Client: The target is Nitrogen regulatory protein P-II 1 from Bacteroidota: MKKIEATIRSSKFDDVKEALHRIDIDYFTFFEVKGVGKEKTPEGFYRGAYYDLGSIPRIMLELVVPDDLVDKAVESILSSAKTGDIGDGKVFIYDVLSAIRIRTGEVGEAAL

The starting nanobody is: EVQLVESGGGVVQPGGSLRLSCAASGFLIRDYALYWYRQAAGIERELIASIFRDGSTTYVDSVKGRFTISRDNSENTMYLQMNSLRAEDTGLYYCTALRVYLPGTPYKVDDYWGQGTLVTVSS

The two are predicted to dock like this:
Amino acid sequence: MKKIEATIRSSKFDDVKEALHRIDIDYFTFFEVKGVGKEKTPEGFYRGAYYDLGSIPRIMLELVVPDDLVDKAVESILSSAKTGDIGDGKVFIYDVLSAIRIRTGEVGEAAL
Amino acid sequence: EVQLVESGGGVVQPGGSLRLSCAASGFLIRDYALYWYRQAAGIERELIASIFRDGSTTYVDSVKGRFTISRDNSENTMYLQMNSLRAEDTGLYYCTALRVYLPGTPYKVDDYWGQGTLVTVSS
Repeated sequence: MKKIEATIRSSKFDDVKEALHRIDIDYFTFFEVKGVGKEKTPEGFYRGAYYDLGSIPRIMLELVVPDDLVDKAVESILSSAKTGDIGDGKVFIYDVLSAIRIRTGEVGEAAL
Repeated sequence: EVQLVESGGGVVQPGGSLRLSCAASGFLIRDYALYWYRQAAGIERELIASIFRDGSTTYVDSVKGRFTISRDNSENTMYLQMNSLRAEDTGLYYCTALRVYLPGTPYKVDDYWGQGTLVTVSS
């Protein structure tokens, strides 16, 4: 199992959600975030400190998928979230030791 | 040298059909997820159709039922059949090939793009 953690533009959330739905991935967690990126313009430097005055609104997506779906899920996120501009976000992929469904006690991929 | 070359664009009347081709060289498309994007003037590029390594396909609602993506791994070429064309289908059409290298950890992402072929739907 792998956990996929993706920051994407808030404006791309519906596109990413529909892309995941088209490959039968309908279960994920998301929340709103703001990020500070290293590709900021010099105008982001203010009073001796660097900060992002116009940070791009972002969504953090989190989902756990079986190993055989990781490629398809990541490729679907990448293809639907990309604009080519600064601030498109990042995808992180983690190993998951186990998953447990709280209601039933099912473990591993059965808990997904 | 890795290359994707689109062809088959042109001018067509509303209700007409076009077939776009995307010929790949320098890599084998069989190992890649393949996509069509379109970009109308003044707007962001839009993903419109996908075909995965397992042959499954997805479409955005605006083209579903009218457009068909396909791949011919033996010819190393992808296609987009576009039927019942509308004025809003006008734009520059890009083919792309994407591969995340798994299993385990993605050490590499191949993300190849063509230069685009223009489709104009006008009466």

Consultant: All structures and outcomes here are computed rather than measured, and each change in binding reflects how a structure prediction model rates that variant's interface.

Client: What does p.Thr58Ile do as the first step?

Consultant: It scores below the starting design, which remains our baseline. The binder's Thr58, in CDR2, rests against the target's Arg22, while the isoleucine variant has no reliably predicted placement. Isoleucine keeps the branched shape but replaces the hydroxyl with a larger nonpolar group, so either size or polarity may matter.

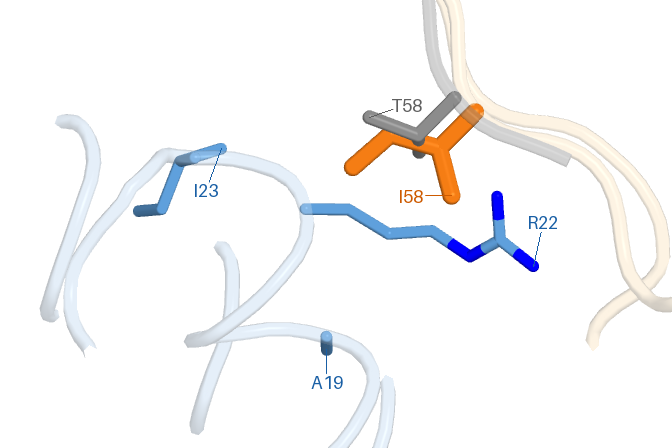
The p.Thr58Ile edit near target Ala19, Arg22 and Ile23, with the old side chain gray, the new one orange and target residues blue. Throughout, dashed lines are the polar contacts of just the one model drawn; the description keeps to bonds found in a majority of the models.

Client: How about p.Asp54Gln + p.Tyr59His + p.Asp111Lys?

Consultant: That combination scores far below the baseline. The binder's Asp54 and Asp111 form salt bridges with target Lys72 and Lys82, and its Tyr59 backbone hydrogen-bonds to target Arg22. The variant's contacts are uncertain. Removing both acids and putting a positive charge near Lys82 plausibly hurts, but this step cannot separate the edits.

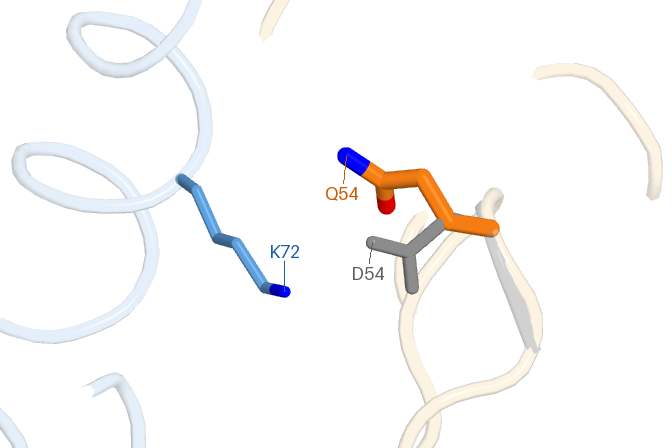
The p.Asp54Gln edit beside target Lys72, with the variant laid onto the baseline's pose.

Client: And a single edit there, p.Asp54Leu?

Consultant: It scores below the baseline. Leucine cannot replace the salt bridge between this CDR2 aspartate and target Lys72, and no dependable arrangement emerges for the variant. I infer that the lysine favors a charged partner over a hydrocarbon here.

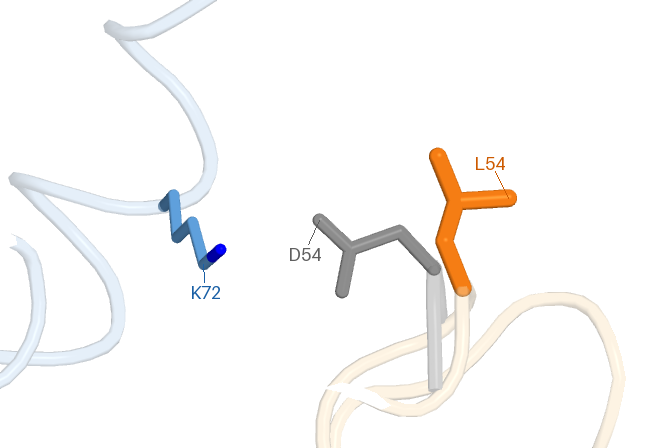
The p.Asp54Leu edit and target Lys72, with the variant superimposed on the baseline's pose.

Client: What happens with p.Ala33Leu in CDR1?

Consultant: The design falls far below the baseline. The binder's Ala33 only grazes target Glu75, and with leucine the model cannot settle on a placement. Such light contact need not mean spare room: alanine may suit this spot because it is small.

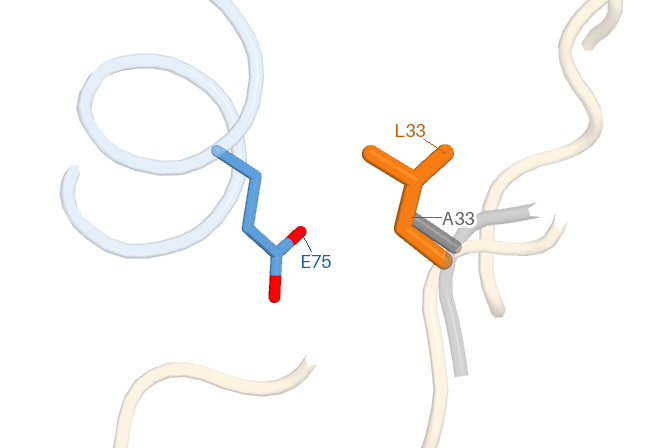
The p.Ala33Leu edit next to target Glu75.

Client: What comes of p.Phe52Glu + p.Asp54Tyr + p.Tyr59Trp?

Consultant: Together they score far below the baseline. In the binder's CDR2, Phe52 lies against target Ile23 and Lys72, Asp54 pairs with that lysine, and the Tyr59 backbone bonds to target Arg22. The new geometry is unresolved. Losing both aromatic packing and the aspartate is a likely cause, though no single edit can be blamed.

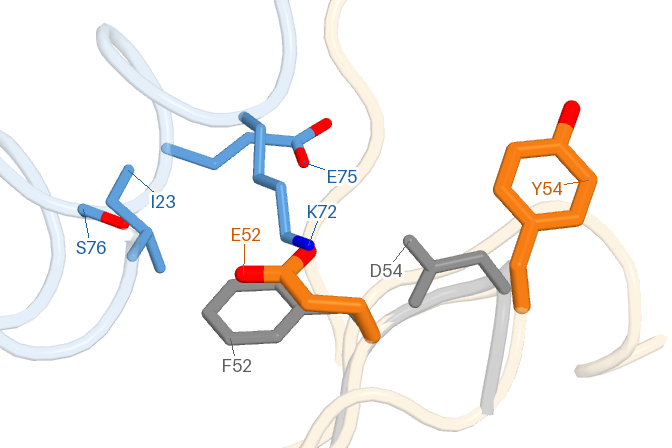
The p.Phe52Glu and p.Asp54Tyr edits laid onto the baseline's pose, with target Ile23, Lys72, Glu75 and Ser76.

Client: How does p.Asp111Gln fare?

Consultant: It scores below the baseline. Glutamine keeps this CDR3 position polar but lacks the charge that pairs with target Lys82. The variant's position on the target is uncertain, so I can only infer that nothing makes up for the lost salt bridge.

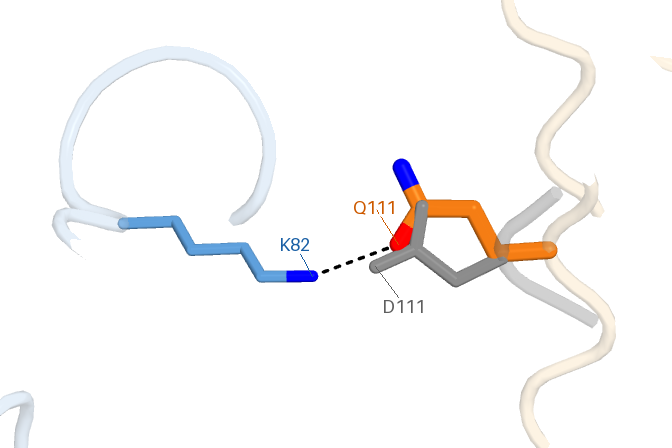
The p.Asp111Gln edit beside target Lys82.

Client: Where does p.Thr58Asp land?

Consultant: Below the baseline. The binder's threonine contacts target Arg22, and an aspartate could in principle pair with that arginine, yet no trustworthy complex is predicted. Since isoleucine also scores lower, threonine's particular mix of shape and mild polarity may be what fits.

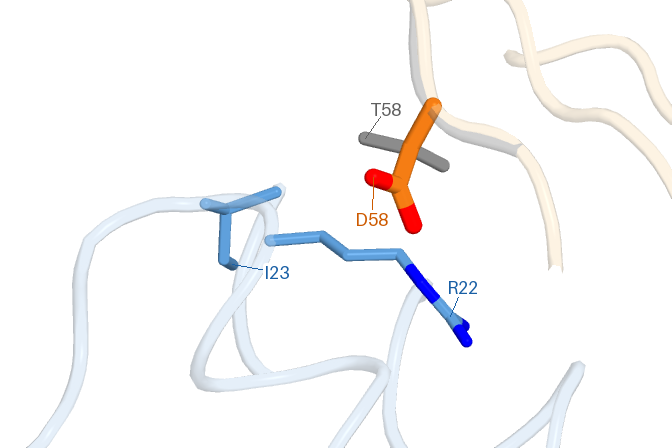
The p.Thr58Asp edit near target Arg22 and Ile23, overlaid on the baseline's pose.

Client: What about p.Ser56Gln?

Consultant: This scores above the baseline and is carried forward. The binder's Ser56, in CDR2, hydrogen-bonds to target Lys72, and Gln56 does the same. The longer amide side chain may reach the lysine with better geometry, but the contacts alone do not explain the gain.

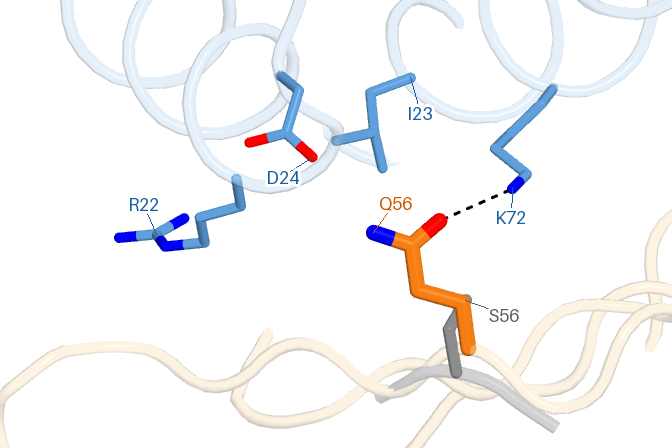
The p.Ser56Gln edit among target Arg22, Ile23, Asp24 and Lys72.

Client: With Gln56 in the binder, what does p.Ala33Lys do?

Consultant: It scores far below the new baseline. Alanine's faint contact with target Glu75 gives way to a complex the model is unsure of, although lysine's charge complements glutamate. Leucine and lysine differ chemically but are both much larger than alanine, which suggests crowding.

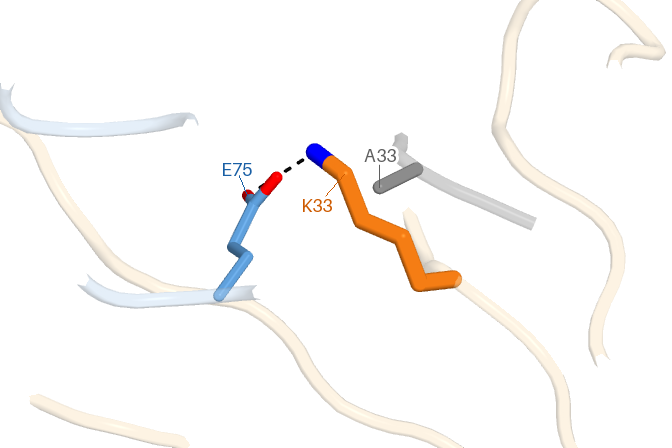
The p.Ala33Lys edit next to target Glu75.

Client: And p.Tyr107Val in CDR3?

Consultant: It scores about level with the baseline, so tyrosine stays. Neither side chain holds a consistent contact with the target at this step, which probably explains why the swap matters so little.

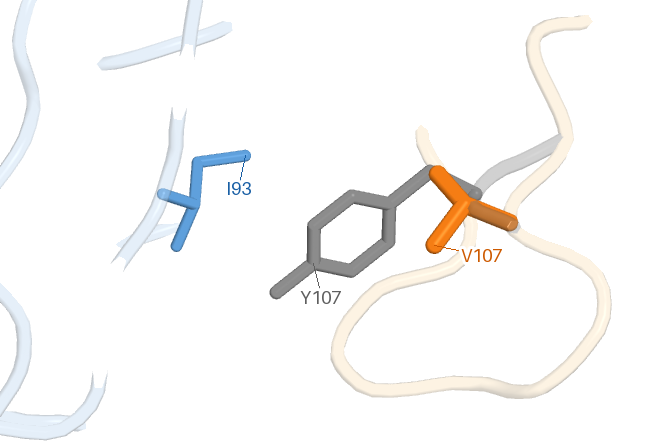
The p.Tyr107Val edit shown with target Ile93.

Client: How does p.Leu98Phe turn out?

Consultant: It comes in far below the baseline. The binder's Leu98, in CDR3, nestles against Glu75 and Leu78 on a target helix, whereas the phenylalanine variant cannot be placed with confidence. Both residues are hydrophobic, so the likely problem is fitting a broad, rigid ring into space that suits leucine.

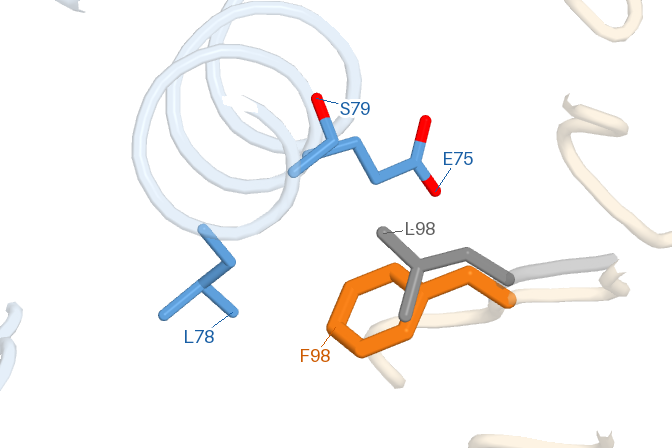
The p.Leu98Phe edit with target Glu75, Leu78 and Ser79.

Client: What is the result of p.Thr58Trp + p.Tyr59Asp + p.Arg99Lys?

Consultant: The set scores far below the baseline. The binder's Thr58 and Tyr59 both engage target Arg22, while its Arg99 just brushes target Glu75. No dependable contacts can be read from the variant. Disturbing the Arg22 patch would fit the other edits at position 58, but each edit's share is unknown.

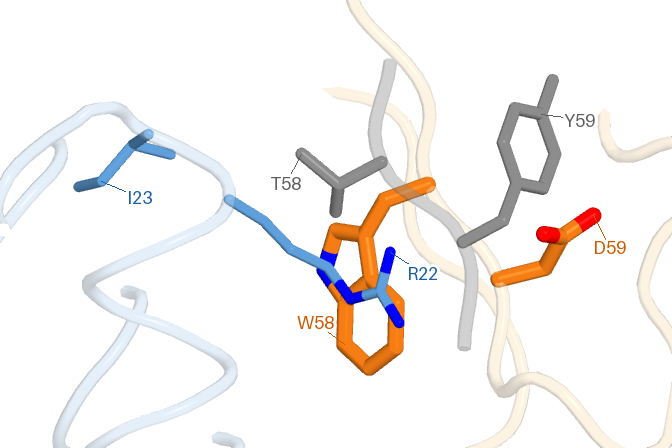
The p.Thr58Trp and p.Tyr59Asp edits near target Arg22 and Ile23.

Client: What does p.Tyr59Gly do by itself?

Consultant: It scores below the baseline. The backbone hydrogen bond from binder position 59 to target Arg22 dwindles to a glancing contact, and the binder's Val60 loses its packing against that arginine too. Glycine may make the segment too flexible, so even a backbone contact can depend on the side chain.

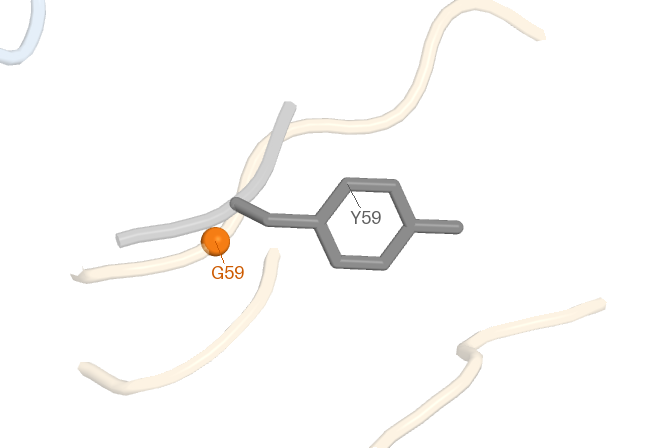
The p.Tyr59Gly edit, with no target residue close enough to be drawn.

Client: How about p.Asp111Leu?

Consultant: That scores far below the baseline. The aspartate that bridges to target Lys82 is gone, and the prediction offers no firm alternative arrangement. Leucine apparently supplies too little packing here to repay the loss.

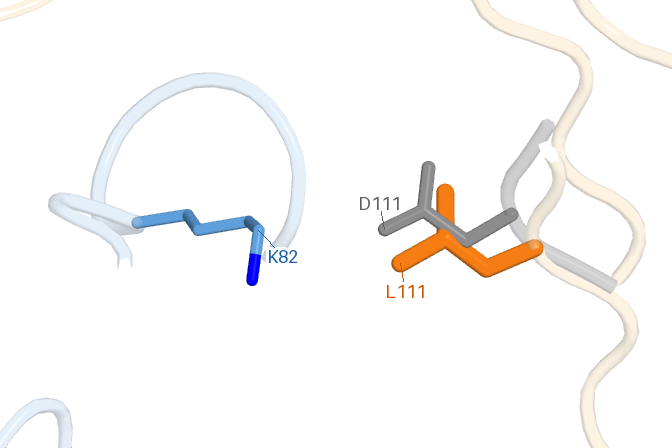
The p.Asp111Leu edit beside target Lys82.

Client: What happens with p.Val100Leu?

Consultant: It scores above the baseline and is kept alongside Gln56. The binder's Val100, in CDR3, sits against target Val74 and Glu75, with a backbone hydrogen bond to the latter. Leucine packs against both and also reaches target Asp71. Elsewhere, binder Pro106 gains contact with target Ile93 and binder Trp113 with target Lys82, although binder Arg53 loses its salt bridge to Glu75. The wider packing plausibly outweighs that loss.

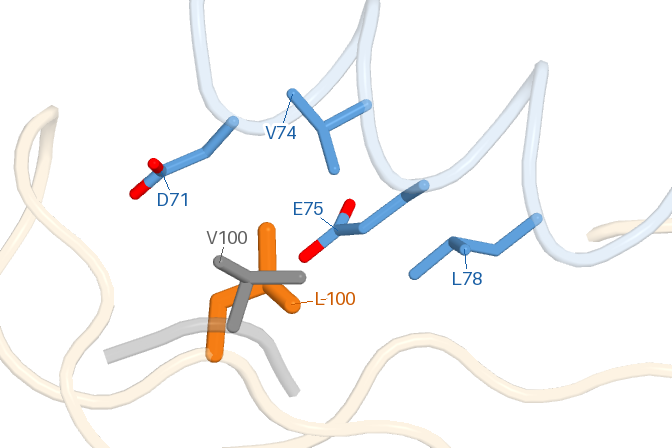
The p.Val100Leu edit with target Asp71, Val74, Glu75 and Leu78.

Client: And p.Pro103Leu + p.Pro106Thr + p.Asp111Trp?

Consultant: This combination scores above the baseline, and all three CDR3 edits are carried forward. The binder's Pro103 skims target Asp71 and its Pro106 leans on target Ile93, but neither replacement keeps a stable contact. Trp111 trades the salt bridge for packing across target Leu78, Ser79 and Lys82.

Meanwhile, binder Arg53 regains its bridge to target Glu75, binder Gln56 adds a hydrogen bond to the backbone of target Arg22, and binder Leu100 shifts some packing from target Glu75 to Val70. Tryptophan's large ring may cover a surface that glutamine and leucine cannot, but no variant isolates its contribution.

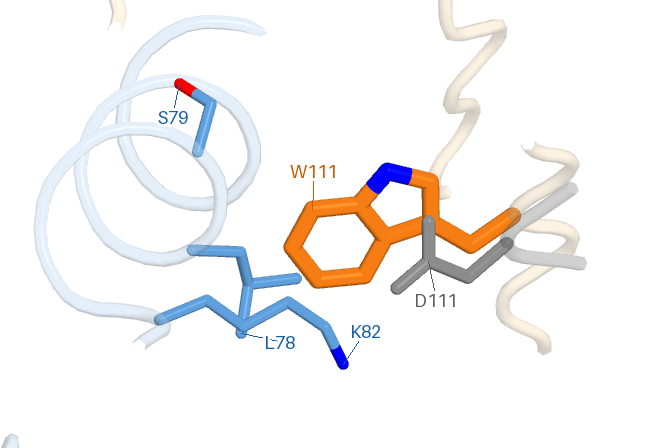
The p.Asp111Trp edit with target Leu78, Ser79 and Lys82.

Client: How does p.Arg53Gln compare?

Consultant: It scores roughly even with the baseline, and arginine is retained. The binder's Arg53, in CDR2, forms salt bridges with target Asp71 and Glu75. Glutamine instead hydrogen-bonds to Glu75, and binder Tyr35 gains a hydrogen bond to that glutamate's backbone. These neutral bonds may offset the missing charge pairs.

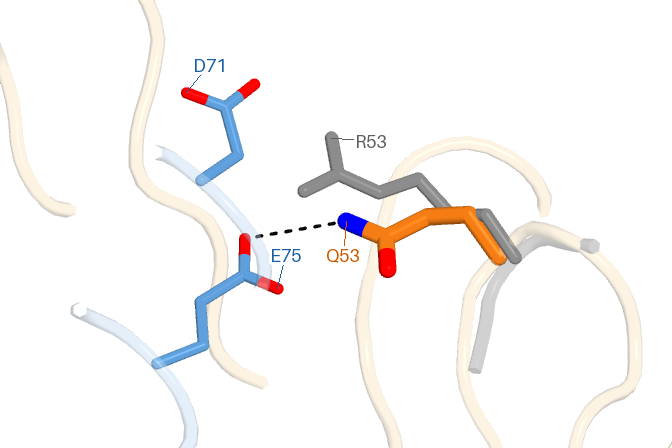
The p.Arg53Gln edit near target Asp71 and Glu75.

Client: What about p.Leu98Lys?

Consultant: It scores far below the baseline. Like leucine, the lysine touches target Glu75 and Leu78, and it adds packing and a hydrogen bond with target Ser79. However, binder Leu47 loses contact with target Ser80, and binder Trp111 with Ser79. Partly burying a charge and unsettling nearby packing probably costs more than the new bond returns.

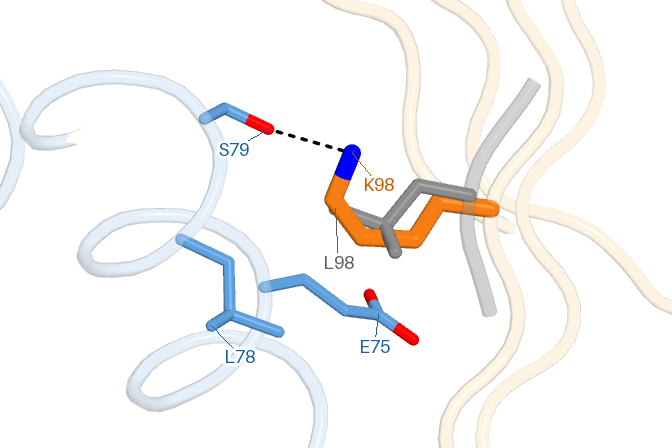
The p.Leu98Lys edit with target Glu75, Leu78 and Ser79.

Client: Which design is best overall?

Consultant: The one carrying p.Ser56Gln + p.Val100Leu + p.Pro103Leu + p.Pro106Thr + p.Asp111Trp. It scores far above the start, and its interface is predicted with confidence.

Its sequence is: EVQLVESGGGVVQPGGSLRLSCAASGFLIRDYALYWYRQAAGIERELIASIFRDGQTTYVDSVKGRFTISRDNSENTMYLQMNSLRAEDTGLYYCTALRLYLLGTTYKVDWYWGQGTLVTVSS

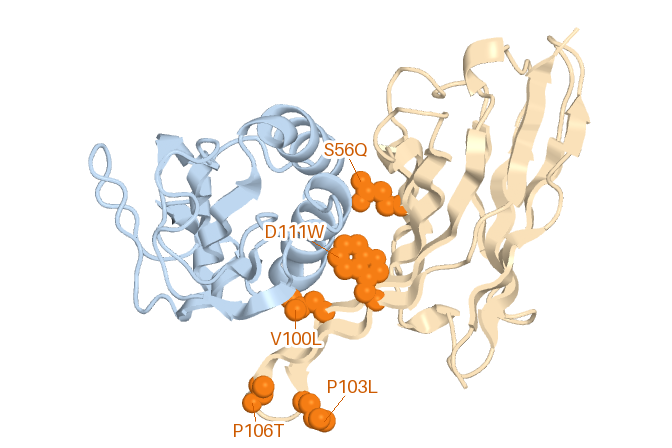
The whole final complex, with the target pale blue, the binder pale orange and side chains that differ from the start as orange spheres.

Client: So what does this target want from a binder?

Consultant: The predictions favor closely fitted hydrophobic packing by CDR3 along the target's helix from Val70 to Ser80. That means leucine at binder positions 98 and 100 and, in company with the two proline replacements, tryptophan at 111. The binder's Tyr35, Tyr37 and Leu47 gather around target Ser79, and its Trp113 meets target Lys82. Binder Tyr107, replaceable earlier, ends up against target Val70 and Ile93, so that tolerance may no longer hold.

In CDR2 they favor mostly polar partners for the target's basic residues: Asp54 and Gln56 for Lys72, and Gln56, Thr58 and the Tyr59 backbone for Arg22. Binder Phe52 adds aromatic packing on target Ile23 and Lys72, and position 53 accepts arginine or glutamine opposite target Glu75. The framework's Glu44 pairs with target Lys12, though no step tests it.

The predictions disfavor larger side chains at binder position 33, a ring or a positive charge at 98, isoleucine or aspartate at 58, and glycine at 59. They also disfavor giving up the aspartate at 54 or 111 without gaining contacts to compensate.